Interviewer: The target is a bacterial ester cyclase: MHSDNPKLVVLRFNREVIEGGNRASFDALMAPDFVNWSAPDASLRGAENMWKTFDSVLRPAFDGLRVEIHDQLLDGDKVATRKTISGKHTGLLLGIEPIGQPLSIDVIDIVRVRDGQYVEHWGINTLAAVIAQLRGSE

The starting nanobody, numbered sequentially rather than by an antibody scheme, is: QLQLVESGGGLVQAGGSLRLSCTASGSAYAMGWFRQGPGKEREFVASIRVDSGKTYYADSVKGRFTISRDNAKNTLYLQMNSLKSEDTAVYYCAARTVDSGGRVKIHWGKGTRVTVSS

Predicted starting complex, target first:
Amino acid sequence: MHSDNPKLVVLRFNREVIEGGNRASFDALMAPDFVNWSAPDASLRGAENMWKTFDSVLRPAFDGLRVEIHDQLLDGDKVATRKTISGKHTGLLLGIEPIGQPLSIDVIDIVRVRDGQYVEHWGINTLAAVIAQLRGSE
Amino acid sequence: QLQLVESGGGLVQAGGSLRLSCTASGSAYAMGWFRQGPGKEREFVASIRVDSGKTYYADSVKGRFTISRDNAKNTLYLQMNSLKSEDTAVYYCAARTVDSGGRVKIHWGKGTRVTVSS
């Protein structure tokens, strides 16, 4: 039996998928027709690219990857979340060698939930700004 | 508050050399030099990662400038050789830290003037 509470679906994603790296949870939480509208290119809008962002880009770069949720707002089938993703920068992050210190990425996203699954995602985050600051040459 | 104090600027003839120094009052994960020439925006010159010692240079100074650091003195150096009139600028020491909220901060010194005369 799936929960109809969209906030709980989003909480489960952040805990089990982003923090925990649980592929089975990811598969269960993503609708087959999921679209990430924040992806820069149509070929990157599917669920697998979202998984790779967490599993191949963020999790290998950080020890103790965690999510702190600051606000959640529900309107119909959409959940807006304001959160911070953080961890100790110990691995390669988009070409940036580790600095050995905790870093934070701020995120605001909106998820549309249907039948306990993610259907659409819109988001803005500070990852690009963090990368630019770490490079320091730009 | 991290403090950065530059020294070593001055007047030098083209083709000459100068060595800039910057002493930091605390730790950073990276330190570097920027410069601002007359009527120009501040531009990157060189940087060094404190832990690894890896260095980065602007194309305009590669082969002529060398950045280094004395860990015991917490002092950053810029050895400037084969100076050109285009190197005339105020040179700023910079340090990059991460605050308690996990945010990168850039700290600036007051600058030291370098004038390269023909």

Designer: All structures and binding outcomes here are computed predictions, not laboratory measurements.

Interviewer: How does Y29V+V98I fare?

Designer: It ranks worse than the start. The binder's Y29, in CDR1, rests against target I99 and L134, while V98, in CDR3, meets target Q101 and L103. The variant cannot be placed reliably, and neither change can be blamed alone.

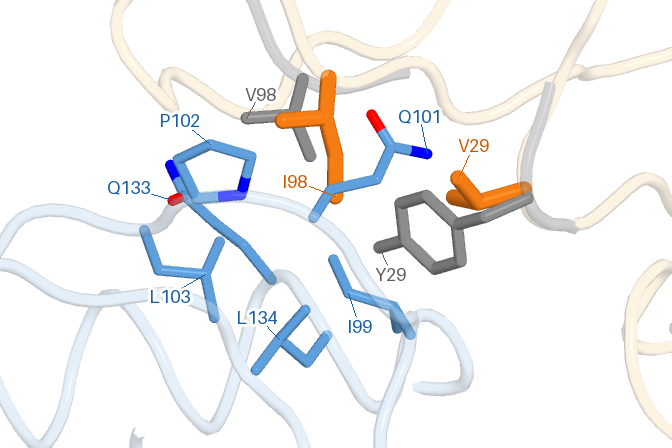
Y29V+V98I overlaid on the earlier pose near target I99, L103 and L134, with old side chains gray, new ones orange and target residues blue. Dashes in these pictures mark polar contacts in a single prediction; some don't hold up in repeat predictions, and the text doesn't count them.

Interviewer: What about R49S, in CDR2?

Designer: That is computed to be unfavorable. R49 hydrogen-bonds to the backbone of target E97 and P98. Serine is probably too short to reach, and no clear binding mode emerges.

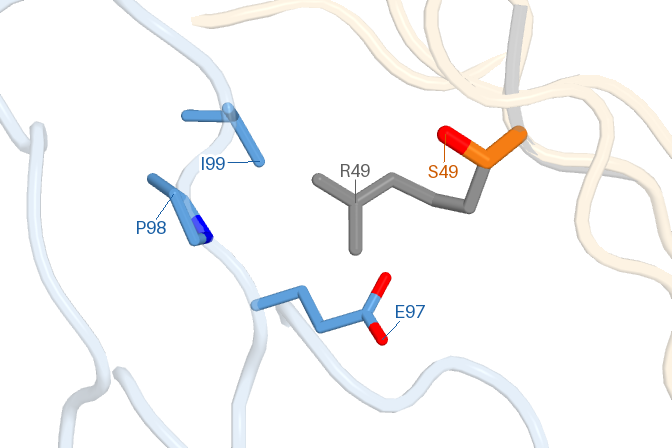
R49S overlaid on the earlier pose beside target E97 and P98.

Interviewer: And Y29W?

Designer: It ranks far better and becomes the best design so far. Tryptophan touches the same target residues as tyrosine, I99 and L134, but its larger ring plausibly covers these hydrophobic side chains more fully.

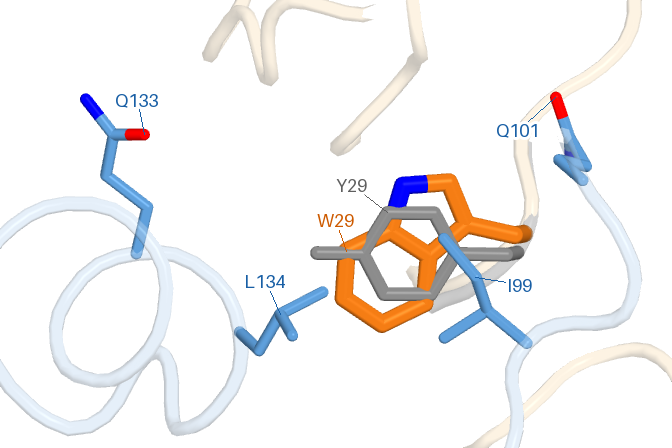
Y29W beside target I99 and L134.

Interviewer: With W29 carried forward, what does R96Y do?

Designer: This CDR3 change ranks far worse. Arginine hydrogen-bonds to the backbone of target R135 and G136. Tyrosine keeps the G136 bond and adds contact with target S137, but the pose shifts: binder W29 now touches target Q101, and binder R103 loses its hydrogen bond to target S104. Arginine's several donors may better suit this stretch of backbone.

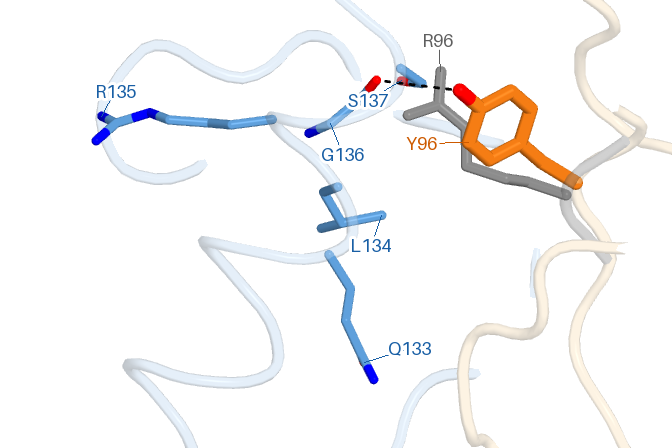
R96Y near target R135, G136 and S137.

Interviewer: What happens with R49E+V98L?

Designer: The pair is computed to be strongly unfavorable, with no dependable pose. Glutamate cannot donate arginine's hydrogen bonds to target E97 and P98, and leucine may fit poorly against target Q101 and L103. Either could be responsible.

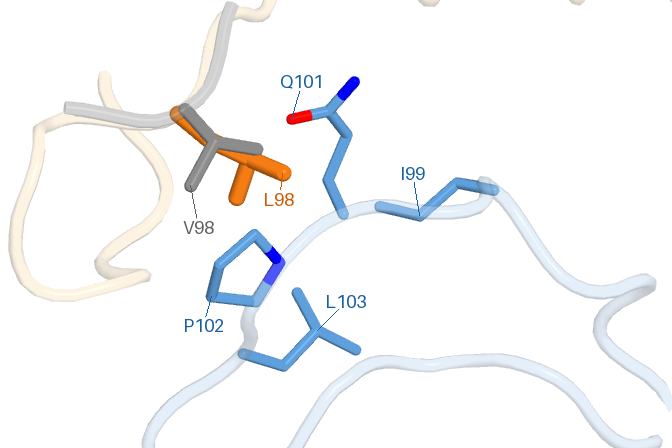
V98L near target Q101 and L103.

Interviewer: How about W29D?

Designer: It ranks far worse, and the binder's placement becomes uncertain. A small, charged aspartate is presumably a poor partner for target I99 and L134, since it covers little surface and is costly to remove from water.

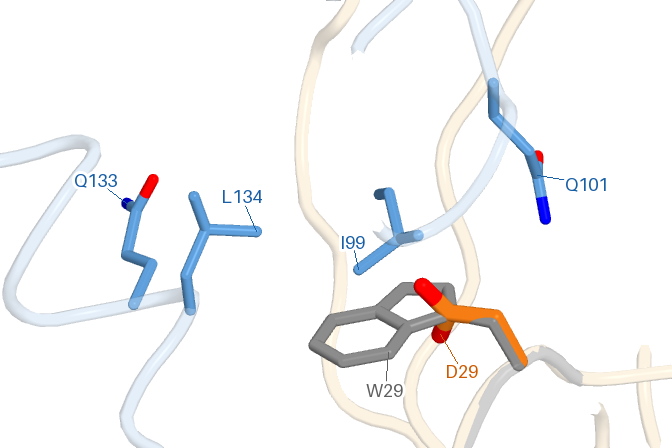
W29D overlaid on the earlier pose near target I99 and L134.

Interviewer: What comes of G101S+V104L, both in CDR3?

Designer: They are computed to be favorable, and both are kept. S101 preserves glycine's backbone hydrogen bond to target S104. Where the binder's V104 meets only target Q133, leucine also reaches L103, V130 and L134. That wider hydrophobic contact may outweigh the loss of binder R103's hydrogen bond to target S104, though neither change is tested alone.

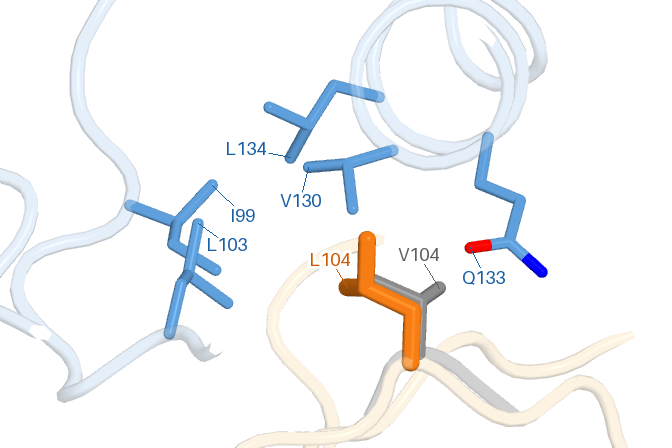
V104L among target L103, V130, Q133 and L134.

Interviewer: From there, how does W29M+R103S compare?

Designer: It ranks far worse than the best design so far. It gives up the ring against target I99 and L134, along with R103's salt bridge to target D106 and contact with S104. No reliable pose results, and the two effects cannot be separated.

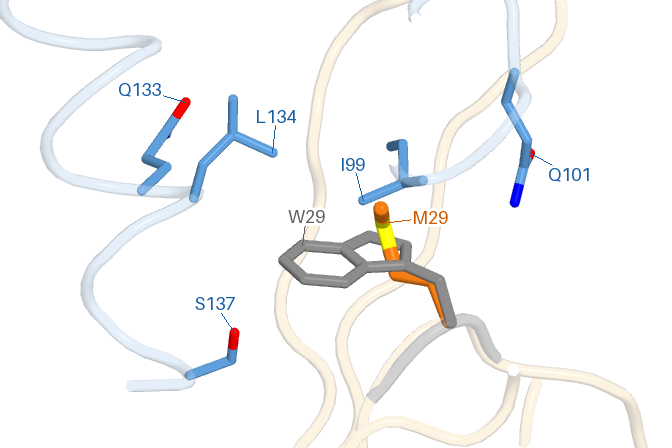
W29M overlaid on the earlier pose near target I99 and L134.

Interviewer: And R96G?

Designer: The change is computed to be highly unfavorable. Arginine lies against target G136 and bonds to its backbone, whereas glycine makes no lasting contact. Together with the tyrosine result, this suggests that both reach and hydrogen-bond donors matter here.

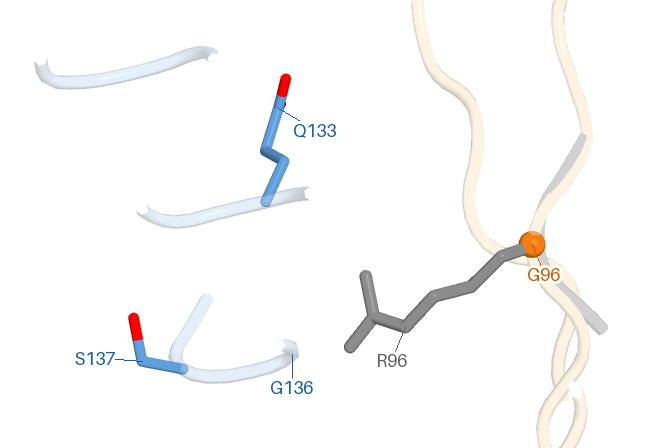
R96G near target Q133, G136 and S137.

Interviewer: Where does K54R+R103T land?

Designer: It ranks worse. Arginine at binder position 54 retains lysine's salt bridge with target E97, but threonine at 103 loses touch with target S104 and D106. The missing D106 salt bridge is a likely cause, although K54R could contribute.

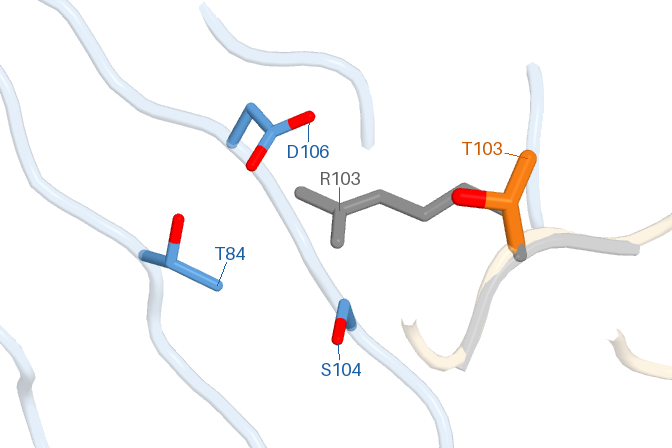
R103T beside target T84, S104 and D106.

Interviewer: What is the result for R49L?

Designer: That variant ranks far worse and has no well-defined pose. Leucine's side chain cannot hydrogen-bond to the backbone of target E97 and P98, so hydrophobic bulk seems no substitute for arginine's polar tip.

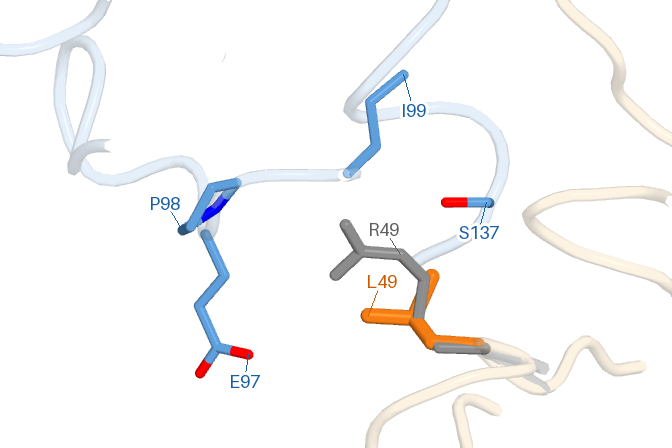
R49L near target E97, P98 and I99.

Interviewer: What about V98L by itself?

Designer: It is computed to be strongly unfavorable. Valine sits against target Q101 and L103, and with leucine the binder no longer settles into a clear position. Space may be tight there, or valine's branching close to the backbone may support the loop's shape.

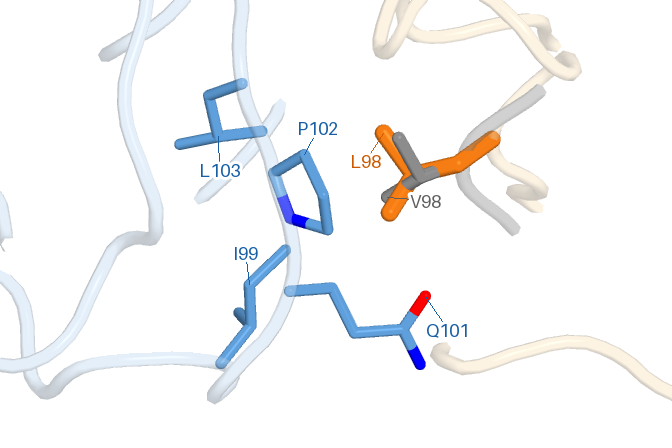
V98L beside target Q101, P102 and L103.

Interviewer: How does W29Y+R49A do?

Designer: It ranks far worse. Tyrosine still meets target I99 and L134 and adds a hydrogen bond to the backbone of target Q133. Alanine, however, loses the bonds to target E97 and P98, and binder K54's salt bridge with E97 disappears too. New contacts from binder F44 to target G136, and from binder S47 to target R135 and G136, apparently do not compensate.

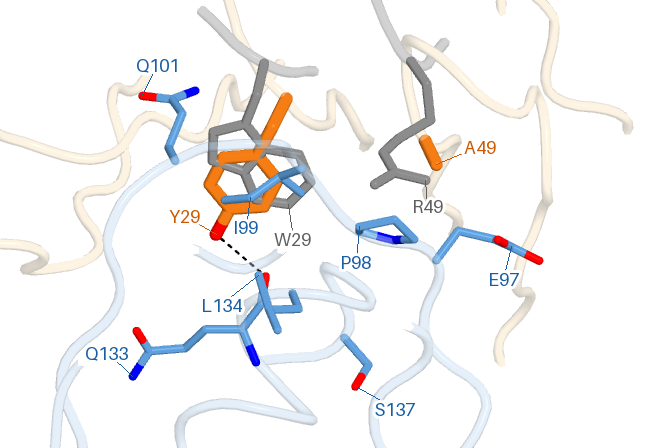
W29Y+R49A near target E97, P98, I99 and L134.

Interviewer: And S52D+V98W?

Designer: This combination is computed to be very unfavorable, leaving no trustworthy pose. Binder S52 only grazes target E97, where aspartate could bring like charges together. Tryptophan may also crowd valine's place against target Q101 and L103. Both explanations are inferences.

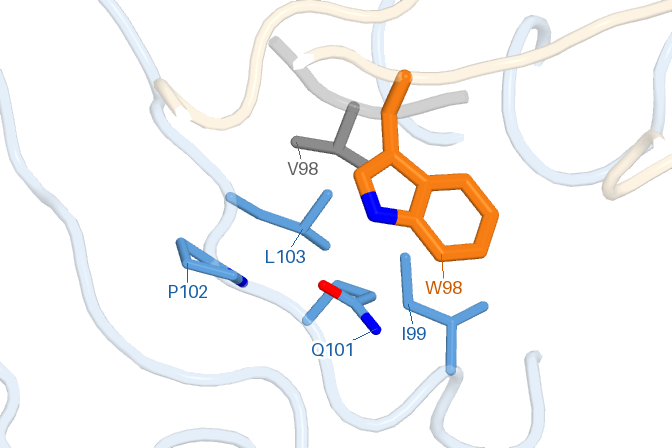
V98W near target Q101 and L103.

Interviewer: What does S47L+Y56R, on either side of CDR2, do?

Designer: It ranks better and becomes the best design so far. Neither original residue touches the target consistently. Now L47 brushes target R135 and G136, and R56 hydrogen-bonds to the backbone of R135. The pair seems to extend the interface along the target's C-terminal end, though the credit cannot be divided.

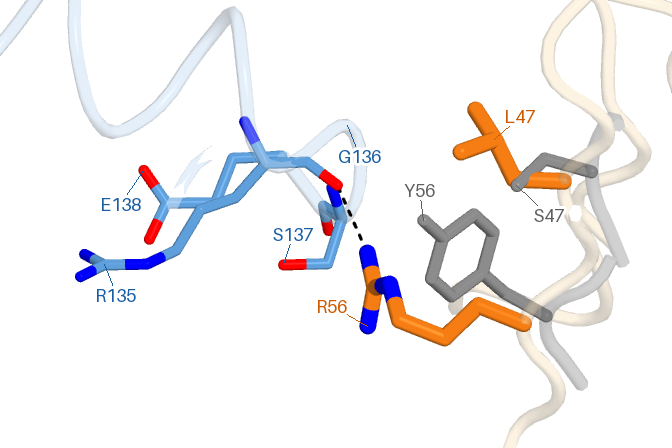
S47L+Y56R beside target R135 and G136.

Interviewer: On that background, how does R96Y+L104S fare?

Designer: It ranks far worse, with no convincing placement. It removes the arginine bonded to the backbone of target Q133, G136 and E138, and puts a small polar residue where leucine nestles among target L103, V130, Q133 and L134. Both losses plausibly matter.

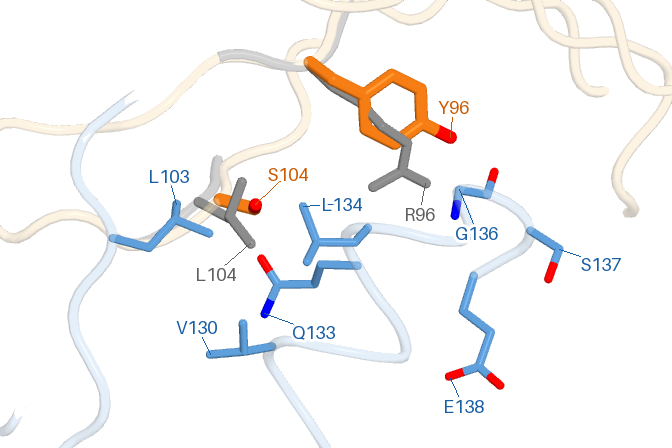
R96Y+L104S overlaid on the earlier pose near target L103, V130, Q133, L134 and G136.

Interviewer: Which design is best overall?

Designer: The one carrying Y29W+S47L+Y56R+G101S+V104L, which ranks far better than the start and has a confidently predicted interface: QLQLVESGGGLVQAGGSLRLSCTASGSAWAMGWFRQGPGKEREFVALIRVDSGKTRYADSVKGRFTISRDNAKNTLYLQMNSLKSEDTAVYYCAARTVDSSGRLKIHWGKGTRVTVSS

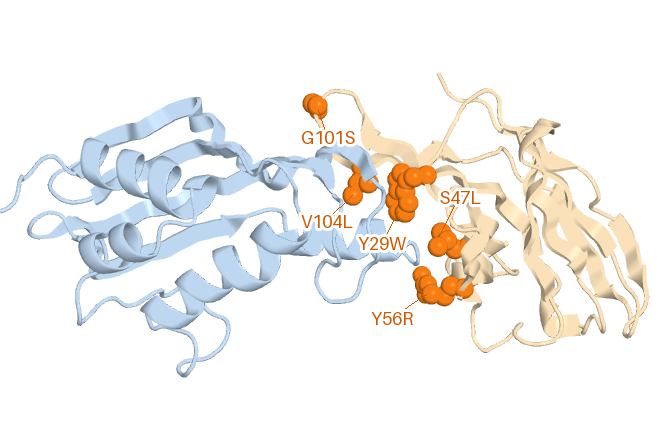
The final complex, with the target pale blue, the binder pale orange and the side chains that differ from the start as orange spheres.

Interviewer: What does this target want from a binder?

Designer: The predictions favor hydrophobic side chains sized to each site. Tryptophan at binder position 29 covers target I99 and L134, and is the only improvement traced to a single change. Leucine at 104 reaches target L103, V130 and L134, while compact valine at 98 suits target Q101 and L103.

Around that patch, they favor long hydrogen-bond donors facing the target's backbone: binder R49 at target E97, and binder R96 and probably R56 along the C-terminal end. Positive charges at binder positions 54 and 103 pair with target E97 and D106, respectively, and the backbone of binder S101 and G102 bonds to target S104.

The predictions argue against a small or acidic residue at 29, a larger one at 98, and replacing arginine at 49 or 96. Small polar residues at binder positions 103 and 104 also look unfavorable, though that evidence comes only from paired changes.